Mutating a nanobody against a chagasin domain protein

The target is the proteinase inhibitor I42 chagasin domain-containing protein from Erwiniaceae.

Target sequence: MNVIKTGLSLLLMAVIPPSFAAEKTKLPAQATAKVNAQFEVKLPSNPTTGYNWIVRQLPEQVALTGMDYAQSPDCKAGMVGCGGTTTLRFKALKAGTGKLIVQYARPWDALTNEAATINIHVAE

Starting nanobody, numbered sequentially rather than by an antibody scheme: EVQLQASGGGLVQPGGSLRLSCAASGISIGKYMMSWYRQAPGKQREVVATITSDGSTEYQDSVEGRFTISRDMAKNTVYLQMNSLKPEDTAVYFCNAKSFGSSYEEYWGQGTQVTVSS

The two are predicted to dock like this:
Amino acid sequence: MNVIKTGLSLLLMAVIPPSFAAEKTKLPAQATAKVNAQFEVKLPSNPTTGYNWIVRQLPEQVALTGMDYAQSPDCKAGMVGCGGTTTLRFKALKAGTGKLIVQYARPWDALTNEAATINIHVAE
Amino acid sequence: EVQLQASGGGLVQPGGSLRLSCAASGISIGKYMMSWYRQAPGKQREVVATITSDGSTEYQDSVEGRFTISRDMAKNTVYLQMNSLKPEDTAVYFCNAKSFGSSYEEYWGQGTQVTVSS
Repeated sequence: MNVIKTGLSLLLMAVIPPSFAAEKTKLPAQATAKVNAQFEVKLPSNPTTGYNWIVRQLPEQVALTGMDYAQSPDCKAGMVGCGGTTTLRFKALKAGTGKLIVQYARPWDALTNEAATINIHVAE
Repeated sequence: EVQLQASGGGLVQPGGSLRLSCAASGISIGKYMMSWYRQAPGKQREVVATITSDGSTEYQDSVEGRFTISRDMAKNTVYLQMNSLKPEDTAVYFCNAKSFGSSYEEYWGQGTQVTVSS
């Protein structure tokens, strides 16, 4: 009695249940530039809430040259409160690594220790 | 883990109505700006309705008067009542939550399909 063993490689397909986990948007963690270059850091914001990005610590390697807001291109006519992007503009002054510390807050509130750190690297 | 489960989409004739639901867990919707976005094939995603944490609402011009955003704090659920539906309303509808508090948070749900077709 000859038993033919057919070698069927059973690919074990993991049954992945449907996920309703929301996707979280991330803030930038770092920026790089060369000495004397201009560069930007973009942060999501909605100034209609009274909240703005506050620079808590500016590293010595850069100068802040500007800060401006632009509404999201996702917004359509008739909507202004949908949010957008605050752009921080810098001039790189000297080589090195430093920390940009920013906080999203209302300027009239007492500030907390809840801030974001963005590592700045300036190359020669 | 934050979840934003959108449901209530489907196929409907022009002039019909649908009610979308976004059931949230892992966040309290009362602390977030809750929005419905939509994306039609080949088009950019766009916001259609928003309800802020204080309950204020805002609508895209093309849906104002036809769509109503609302929330039930006890069920932690946001709704979009869509009336007088048109073929141009055909899209995937996404629930979005934003917090502009001491740290920025943003979450996107998976979406639900709405098809308006005769």

Every structure and every verdict on binding here comes from computation, not measurement.

The first mutant has threonine in place of Lys98, a CDR3 residue that grazes the target's Cys82. Taken on its own, the mutation is predicted to disfavor binding, and the starting sequence remains the working design. The mutant cannot be placed reliably on the target, and so faint an original contact does not explain the decline.

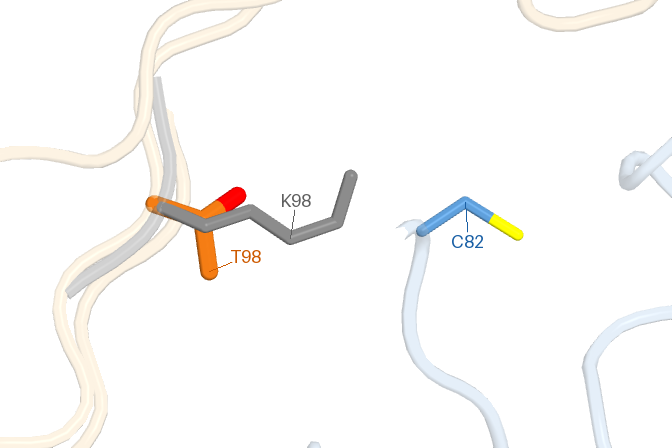
Threonine in place of Lys98 near the target's Cys82, overlaid on the earlier pose, with the old side chain gray, the new one orange and target residues blue. Here and below, any dashes link polar atoms that lie close in one sampled model; the description keeps to bonds found in a majority of the models.

The second mutant combines asparagine for Tyr59 in CDR2 with asparagine for Phe100, leucine for Ser102 and valine for Tyr107 in CDR3. On the target, these residues respectively brush Gly78 and Met79; cover Ser45, Asn46, Thr49 and Tyr104; meet Glu114; and rest against Ala22 and Lys24. The mutant is predicted to bind worse than the working design and is dropped. Its pose is uncertain; lost aromatic packing may contribute, but no single mutation can be blamed.

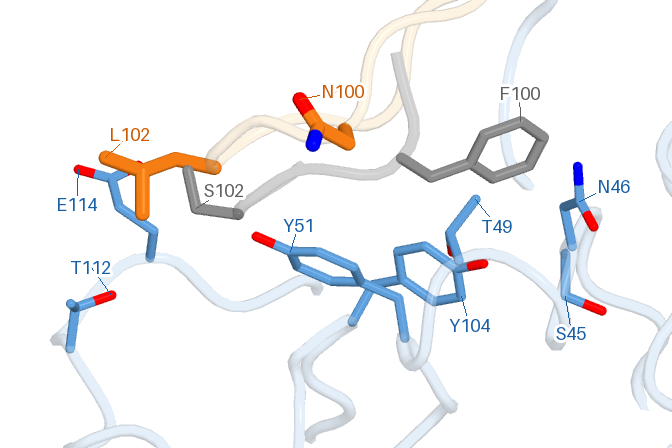
Leucine at 102 and asparagine at 100, overlaid on the earlier pose near the target's Thr49, Tyr104 and Glu114.

Next, glutamate replaces Tyr59, arginine Lys98, valine Phe100 and phenylalanine the binder's Tyr104, which lies against the target's Pro44. Relative to the working design, these mutations make an equivalent binder in the model, and none is kept. Arg98 hydrogen-bonds to the backbone of the target's Cys82, and Phe104 adds contact with the target's Tyr104. However, Val100 retains only the target's Thr49, and the framework loses a salt bridge and a backbone hydrogen bond to the target's Asp74. Gains and losses probably cancel.

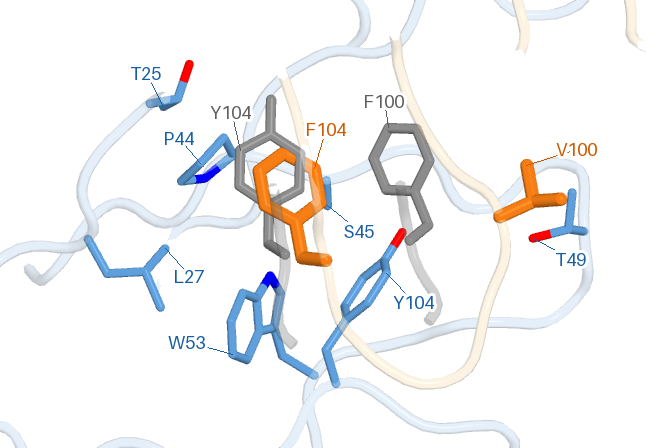
Phenylalanine at 104 and valine at 100, with the target's Pro44, Thr49 and Tyr104.

Another mutant has tryptophan in place of Phe100, which covers the target surface around Thr49, and glutamate in place of Ser102, beside the target's Glu114. Its computed affinity declines, and it is set aside. No dependable pose emerges. The larger ring may fit badly, or the two glutamates may repel each other.

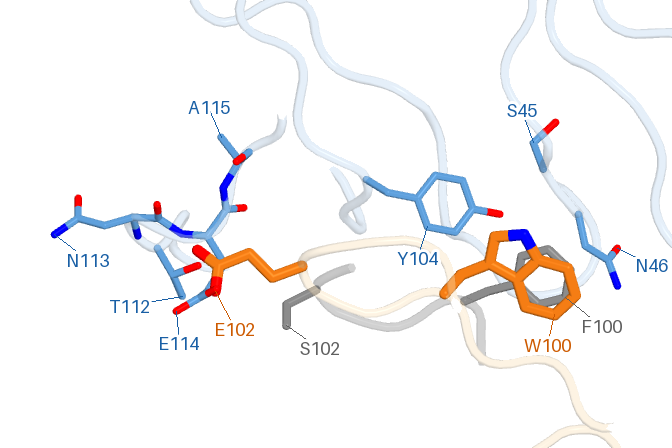
Tryptophan at 100 and glutamate at 102, overlaid on the earlier pose near the target's Asn46, Tyr104 and Glu114.

Valine in place of Tyr107 is then paired with threonine in place of Glu58, a CDR2 residue that lies on the target's Met79 and hydrogen-bonds to the backbone of Val80 and Gly81. Together they are predicted to disfavor binding and are discarded. The pose is unresolved, but both side chains are shorter and may fall short of their former partners.

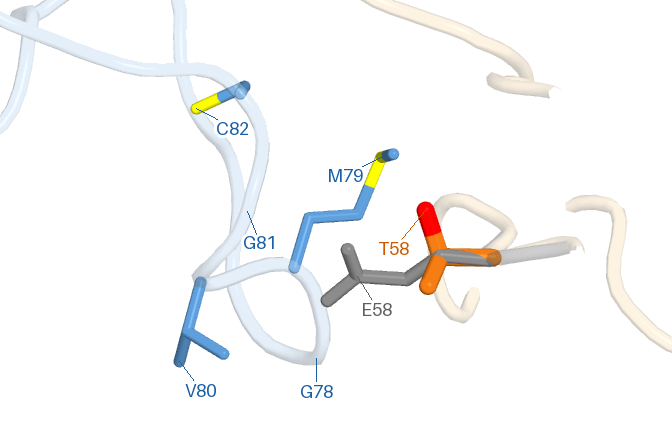
Threonine in place of Glu58, overlaid on the earlier pose beside the target's Met79, Val80 and Gly81.

Lysine in place of Ser102 puts a positive charge where serine meets the target's Glu114. The mutant is predicted to bind about as well as the working design, which stands. A salt bridge is chemically plausible, but with no trustworthy pose there is no evidence that one forms.

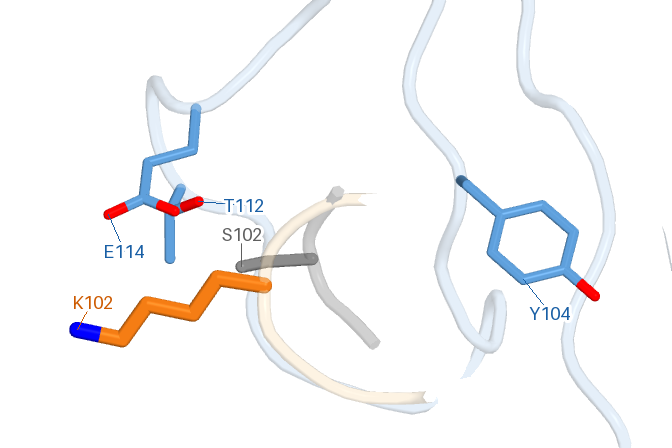
Lysine in place of Ser102, with the target's Tyr104, Thr112 and Glu114.

Proline in place of Ser102 puts a ring at the same contact with the target's Glu114. This makes the nanobody a better predicted binder, and the mutant becomes the working design. Pro102 extends the contact to the target's Ala115 and Ala116, while Phe100 reaches the target's Pro44. Proline restricts backbone rotation and may hold CDR3 in a shape suited to this surface.

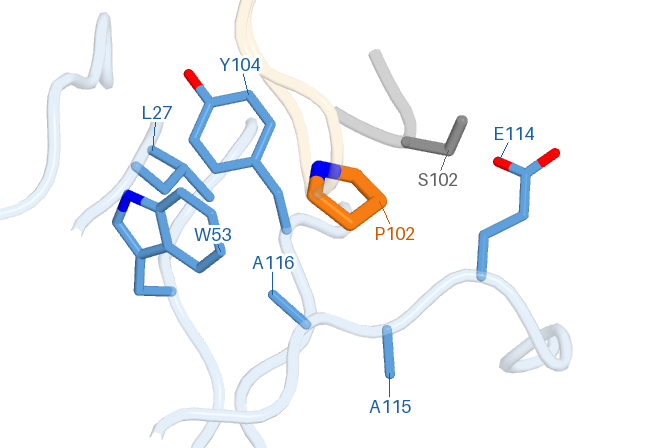
Proline in place of Ser102 near the target's Glu114, Ala115 and Ala116, with the old binder overlaid on the new pose.

The binder's Tyr104 now touches the target's Thr25, Leu27 and Pro44, and the next mutant has phenylalanine in its place. Computed affinity improves, and Phe104 is carried forward. The ring settles among the target's Pro44, Ser45, Trp53 and Tyr104, although Phe100 and Pro102 each give up a recently gained contact. Without a hydroxyl needing a polar partner, the ring probably sits more comfortably in this largely nonpolar pocket.

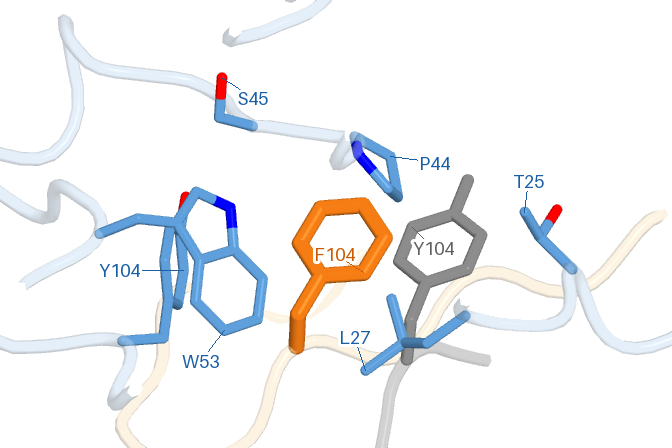
Phenylalanine in place of the binder's Tyr104, with the target's Pro44, Ser45, Trp53 and Tyr104.

Tyrosine then replaces Gly101, a CDR3 residue in only faint contact with the target's Tyr51 and Tyr104. On its own, the mutation is predicted to disfavor binding strongly, and glycine stays. The new ring does lie against the target's Tyr51, but the framework's Gln44 loses contact with the target's Pro73. The loop may need glycine's small size or its unusual backbone freedom.

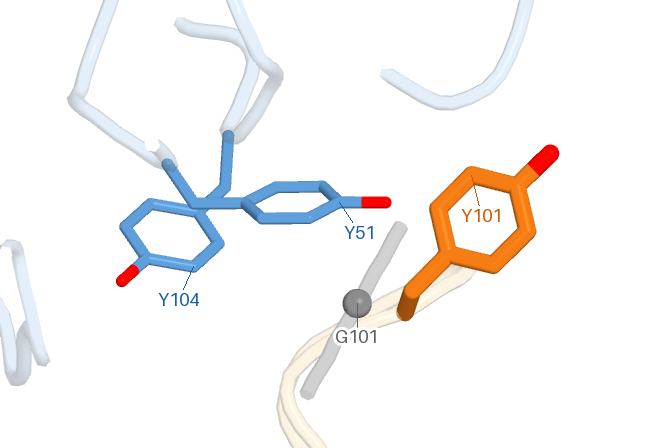
Tyrosine in place of Gly101, with the target's Tyr51 and Tyr104.

The following mutant has phenylalanine for Met33 in CDR1, proline for Ser53 in CDR2, glutamate for Phe100 and proline for Ser103. Met33 touches the target's Gly81, Ser53 has no stable partner, Phe100 now meets only the target's Thr49, and Ser103 hydrogen-bonds to the target's Glu114. The mutant is predicted to bind better than the working design and replaces it. Phe33 takes up packing against the target's Thr49, whereas Glu100 and Pro103 make only glancing contacts and Pro53 makes no steady one. The new ring and stiffer loops may both help, but their shares cannot be separated.

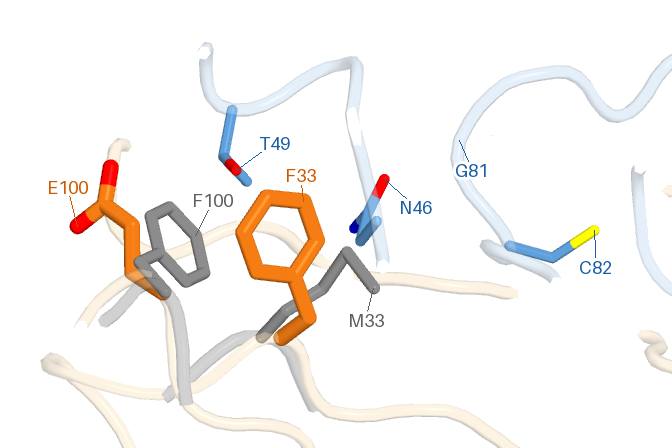
Glutamate at 100 and phenylalanine at 33, with the target's Asn46, Thr49, Gly81 and Cys82.

Leucine in place of Phe104 puts an aliphatic side chain in the pocket formed by the target's Pro44, Ser45, Trp53 and Tyr104. This makes a far poorer binder in the model, so phenylalanine is retained. Leucine keeps the pocket contacts except Ser45, and the binder's Leu4 loses its backbone hydrogen bond to the target's Phe20. A new salt bridge from Glu100 to the target's Arg106 does not compensate. The pocket seems to need a broad, flat ring as well as hydrophobicity.

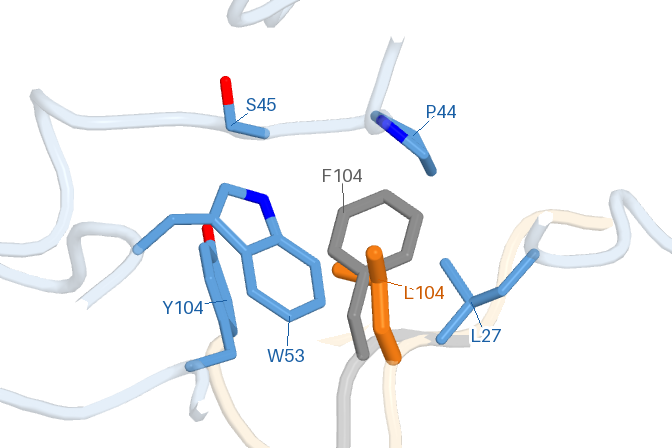
Leucine in place of Phe104, with the target's Pro44, Ser45, Trp53 and Tyr104.

Tyrosine in place of Gly101 is next combined with arginine in place of Glu106, a CDR3 residue that packs against the target's Thr25 and hydrogen-bonds to it, including backbone to backbone. Computed affinity falls steeply, and the pair is rejected. No reliable pose is found. Since Tyr101 alone causes a large decline, the arginine's effect remains unknown.

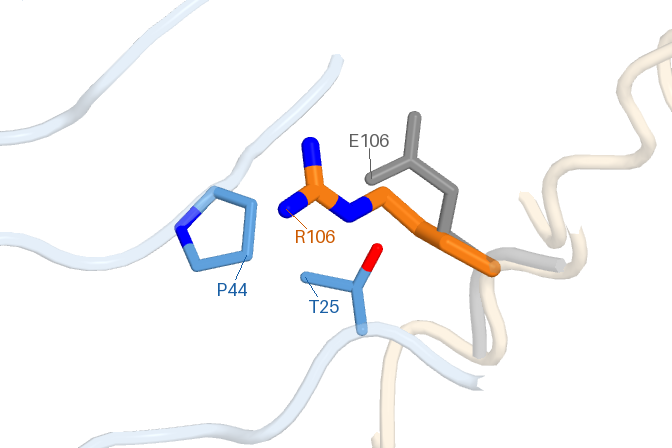
Arginine in place of Glu106, overlaid on the earlier pose near the target's Thr25 and Pro44.

Glutamate in place of Tyr59 and glycine in place of Lys98 alter two residues that only skim the target, the first at Gly78 and Met79 and the second at Cys82. Together they are predicted to favor binding, and both enter the working design. Neither makes a substantial contact itself. Instead, Phe33 gains the target's Val80 and Gly81, and the framework's Tyr37 gains Cys82, while the binder's Glu58 and Asp61 each lose a hydrogen bond. Removing the lysine side chain may let this target loop settle closer, though neither mutation is tested alone.

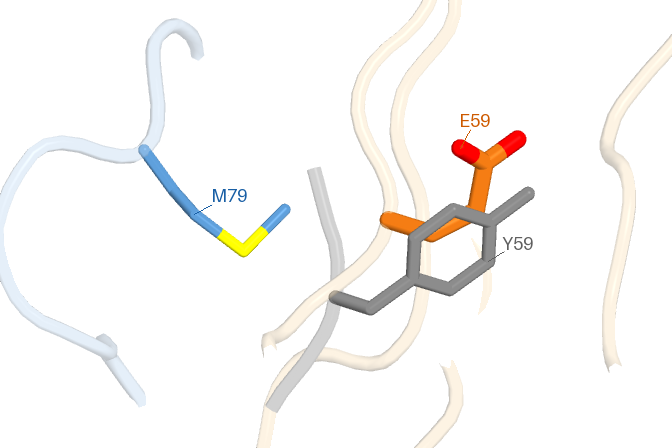
Glutamate in place of Tyr59, with the target's Met79.

Asparagine in place of Gly101 brings a modest polar side chain near the target's Tyr51 and Tyr104. The mutant is predicted to bind worse than the working design and is not kept. Asn101 does hydrogen-bond to the target's Tyr51. As with tyrosine, the added contact apparently fails to repay the loss of glycine's compactness or flexibility.

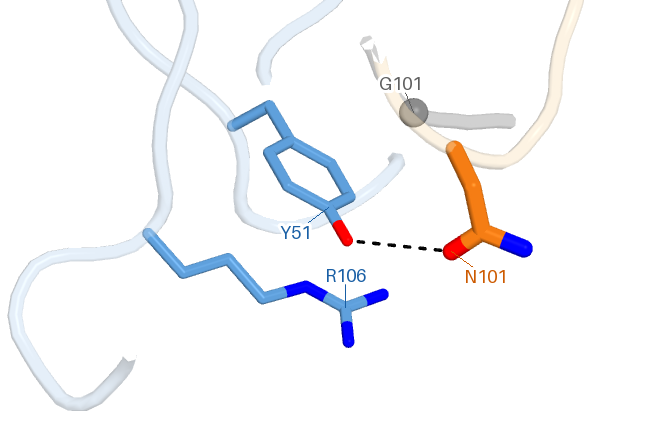
Asparagine in place of Gly101, with the target's Tyr51 and Arg106.

Another mutant carries glutamine for Thr50, a CDR2 residue grazing the target's Met79 and Val80, along with proline for Gly101, leucine for Phe104 in the pocket, and arginine for Tyr107, which lies on the target's Ala22 and Lys24. These make the nanobody a much poorer predicted binder, and all are discarded. The pose is uncertain. Leu104, very costly alone, could account for the result, and replacing Gly101 probably adds to it.

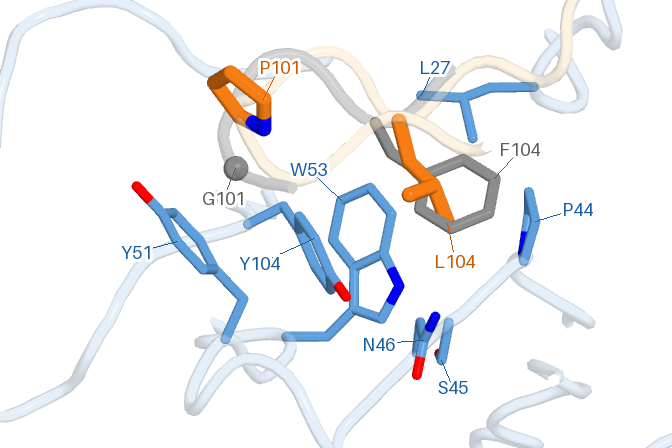
Leucine at 104 and proline at 101, with the target's Pro44, Tyr51, Trp53 and Tyr104.

Arginine for Tyr107 is then joined by leucine for Phe33, aspartate for Glu58 and asparagine for Pro103. Phe33 spans the target's Thr49, Val80 and Gly81, Glu58 holds its Met79 and Val80, and Pro103 brushes its Glu114. Computed affinity drops sharply, leaving the working design unchanged. Asp58 gains a salt bridge to the target's Lys76, and Asn103 bonds to the target's backbone at Ala116. However, Leu33 misses Val80 on the target, Tyr37 loses its packing, and Arg107 sits close to the target's like-charged Lys24. Repulsion and thinner packing may outweigh the new bonds.

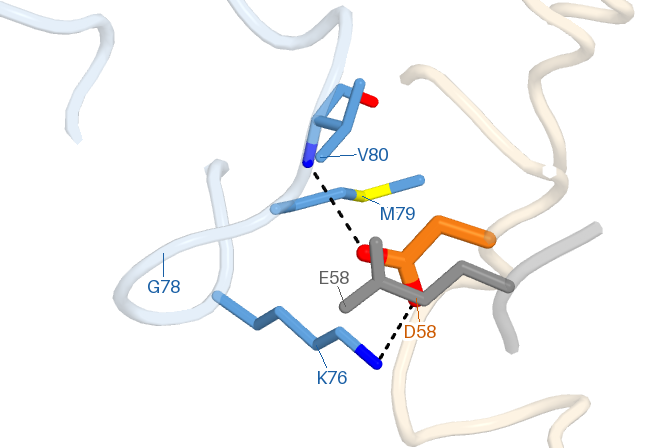
Aspartate in place of Glu58, with the target's Lys76, Met79 and Val80.

A further mutant has methionine for Glu58, arginine for Pro103, glutamine for Glu106 and glutamate for Tyr107, the latter two old residues being in contact with the target's Ala22, Lys24 and Thr25. Together the mutations are predicted to disfavor binding and are dropped. The pose shifts. Arg103 reaches the target's Leu27 and Glu114, but Met58 lacks the hydrogen bond to its Val80, Gln106 hardly meets its Thr25, and Glu107 finds no steady partner. The binder's first three residues also lose their contacts, suggesting a loosened hold on the target's Phe20 to Thr25 segment.

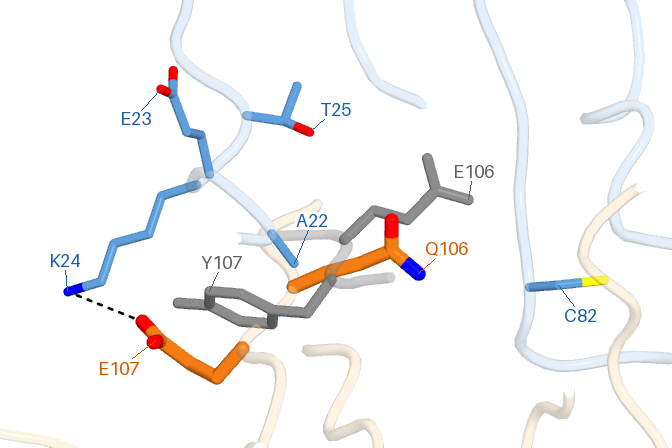
Glutamine at 106 and glutamate at 107, with the target's Ala22, Lys24 and Thr25.

Tyrosine is then restored in place of both Glu59, which skims the target's Met79, and Phe104 in the pocket. The mutant is predicted to bind worse than the working design, which is retained. The ring at 104 keeps the same neighbors, so burying its hydroxyl may be the cost, consistent with the earlier single mutation. Contacts with the target's Lys76 also rearrange, passing from the binder's Glu46 and Gln60 to Tyr59 and Asp61, and may contribute.

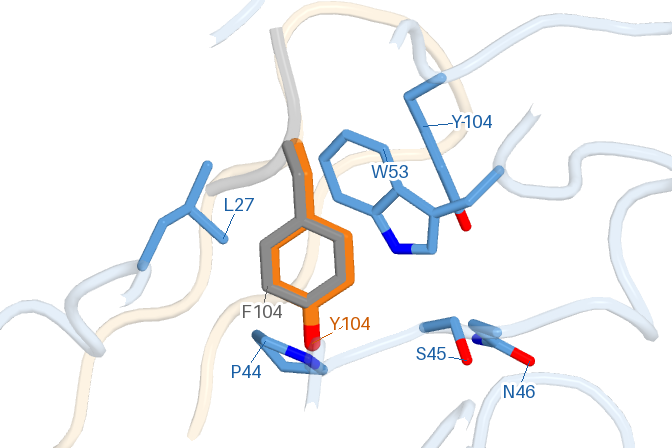
Tyrosine in place of Phe104, with the target's Pro44, Ser45, Trp53 and Tyr104.

The best design overall carries Phe33, Pro53, Glu59, Gly98, Glu100, Pro102, Pro103 and Phe104. It is predicted to bind far better than the starting nanobody, with a confidently modelled interface.

Final sequence: EVQLQASGGGLVQPGGSLRLSCAASGISIGKYFMSWYRQAPGKQREVVATITPDGSTEEQDSVEGRFTISRDMAKNTVYLQMNSLKPEDTAVYFCNAGSEGPPFEEYWGQGTQVTVSS

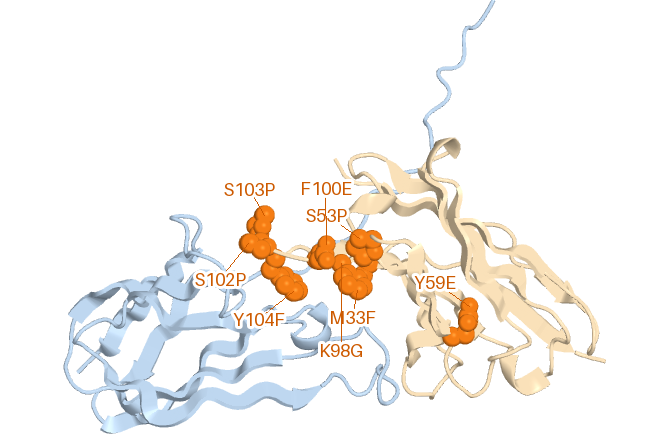
The final complex, with the target pale blue, the binder pale orange and side chains that differ from the start as orange spheres.

The predictions favor a binder that holds three parts of this target. At the pocket around the target's Pro44, Trp53 and Tyr104, they prefer phenylalanine at binder position 104 to tyrosine or leucine, with glycine at 101 and proline at 102. Nearby, Glu100 pairs with the target's Arg106. Along the target's Phe20 to Thr25, the binder's Val2, Leu4, Glu106 and Trp108 supply backbone hydrogen bonds, and Tyr107 supplies aromatic packing. At the target's Pro73 to Cys82 loop, Arg45 and Glu46 complement Asp74 and Lys76, Glu58 bonds to the backbone, and Phe33, Tyr37 and Val47 provide packing, perhaps helped by glycine at 98.

The clearest things to avoid are a side chain at 101 and loss of the ring at 104. Replacing Glu58, Glu106 or Tyr107 also accompanies poorer predicted binding, though only in combinations. An extra hydrogen bond or salt bridge repeatedly fails to improve the prediction, which suggests that close packing and a well-shaped CDR3 matter more here.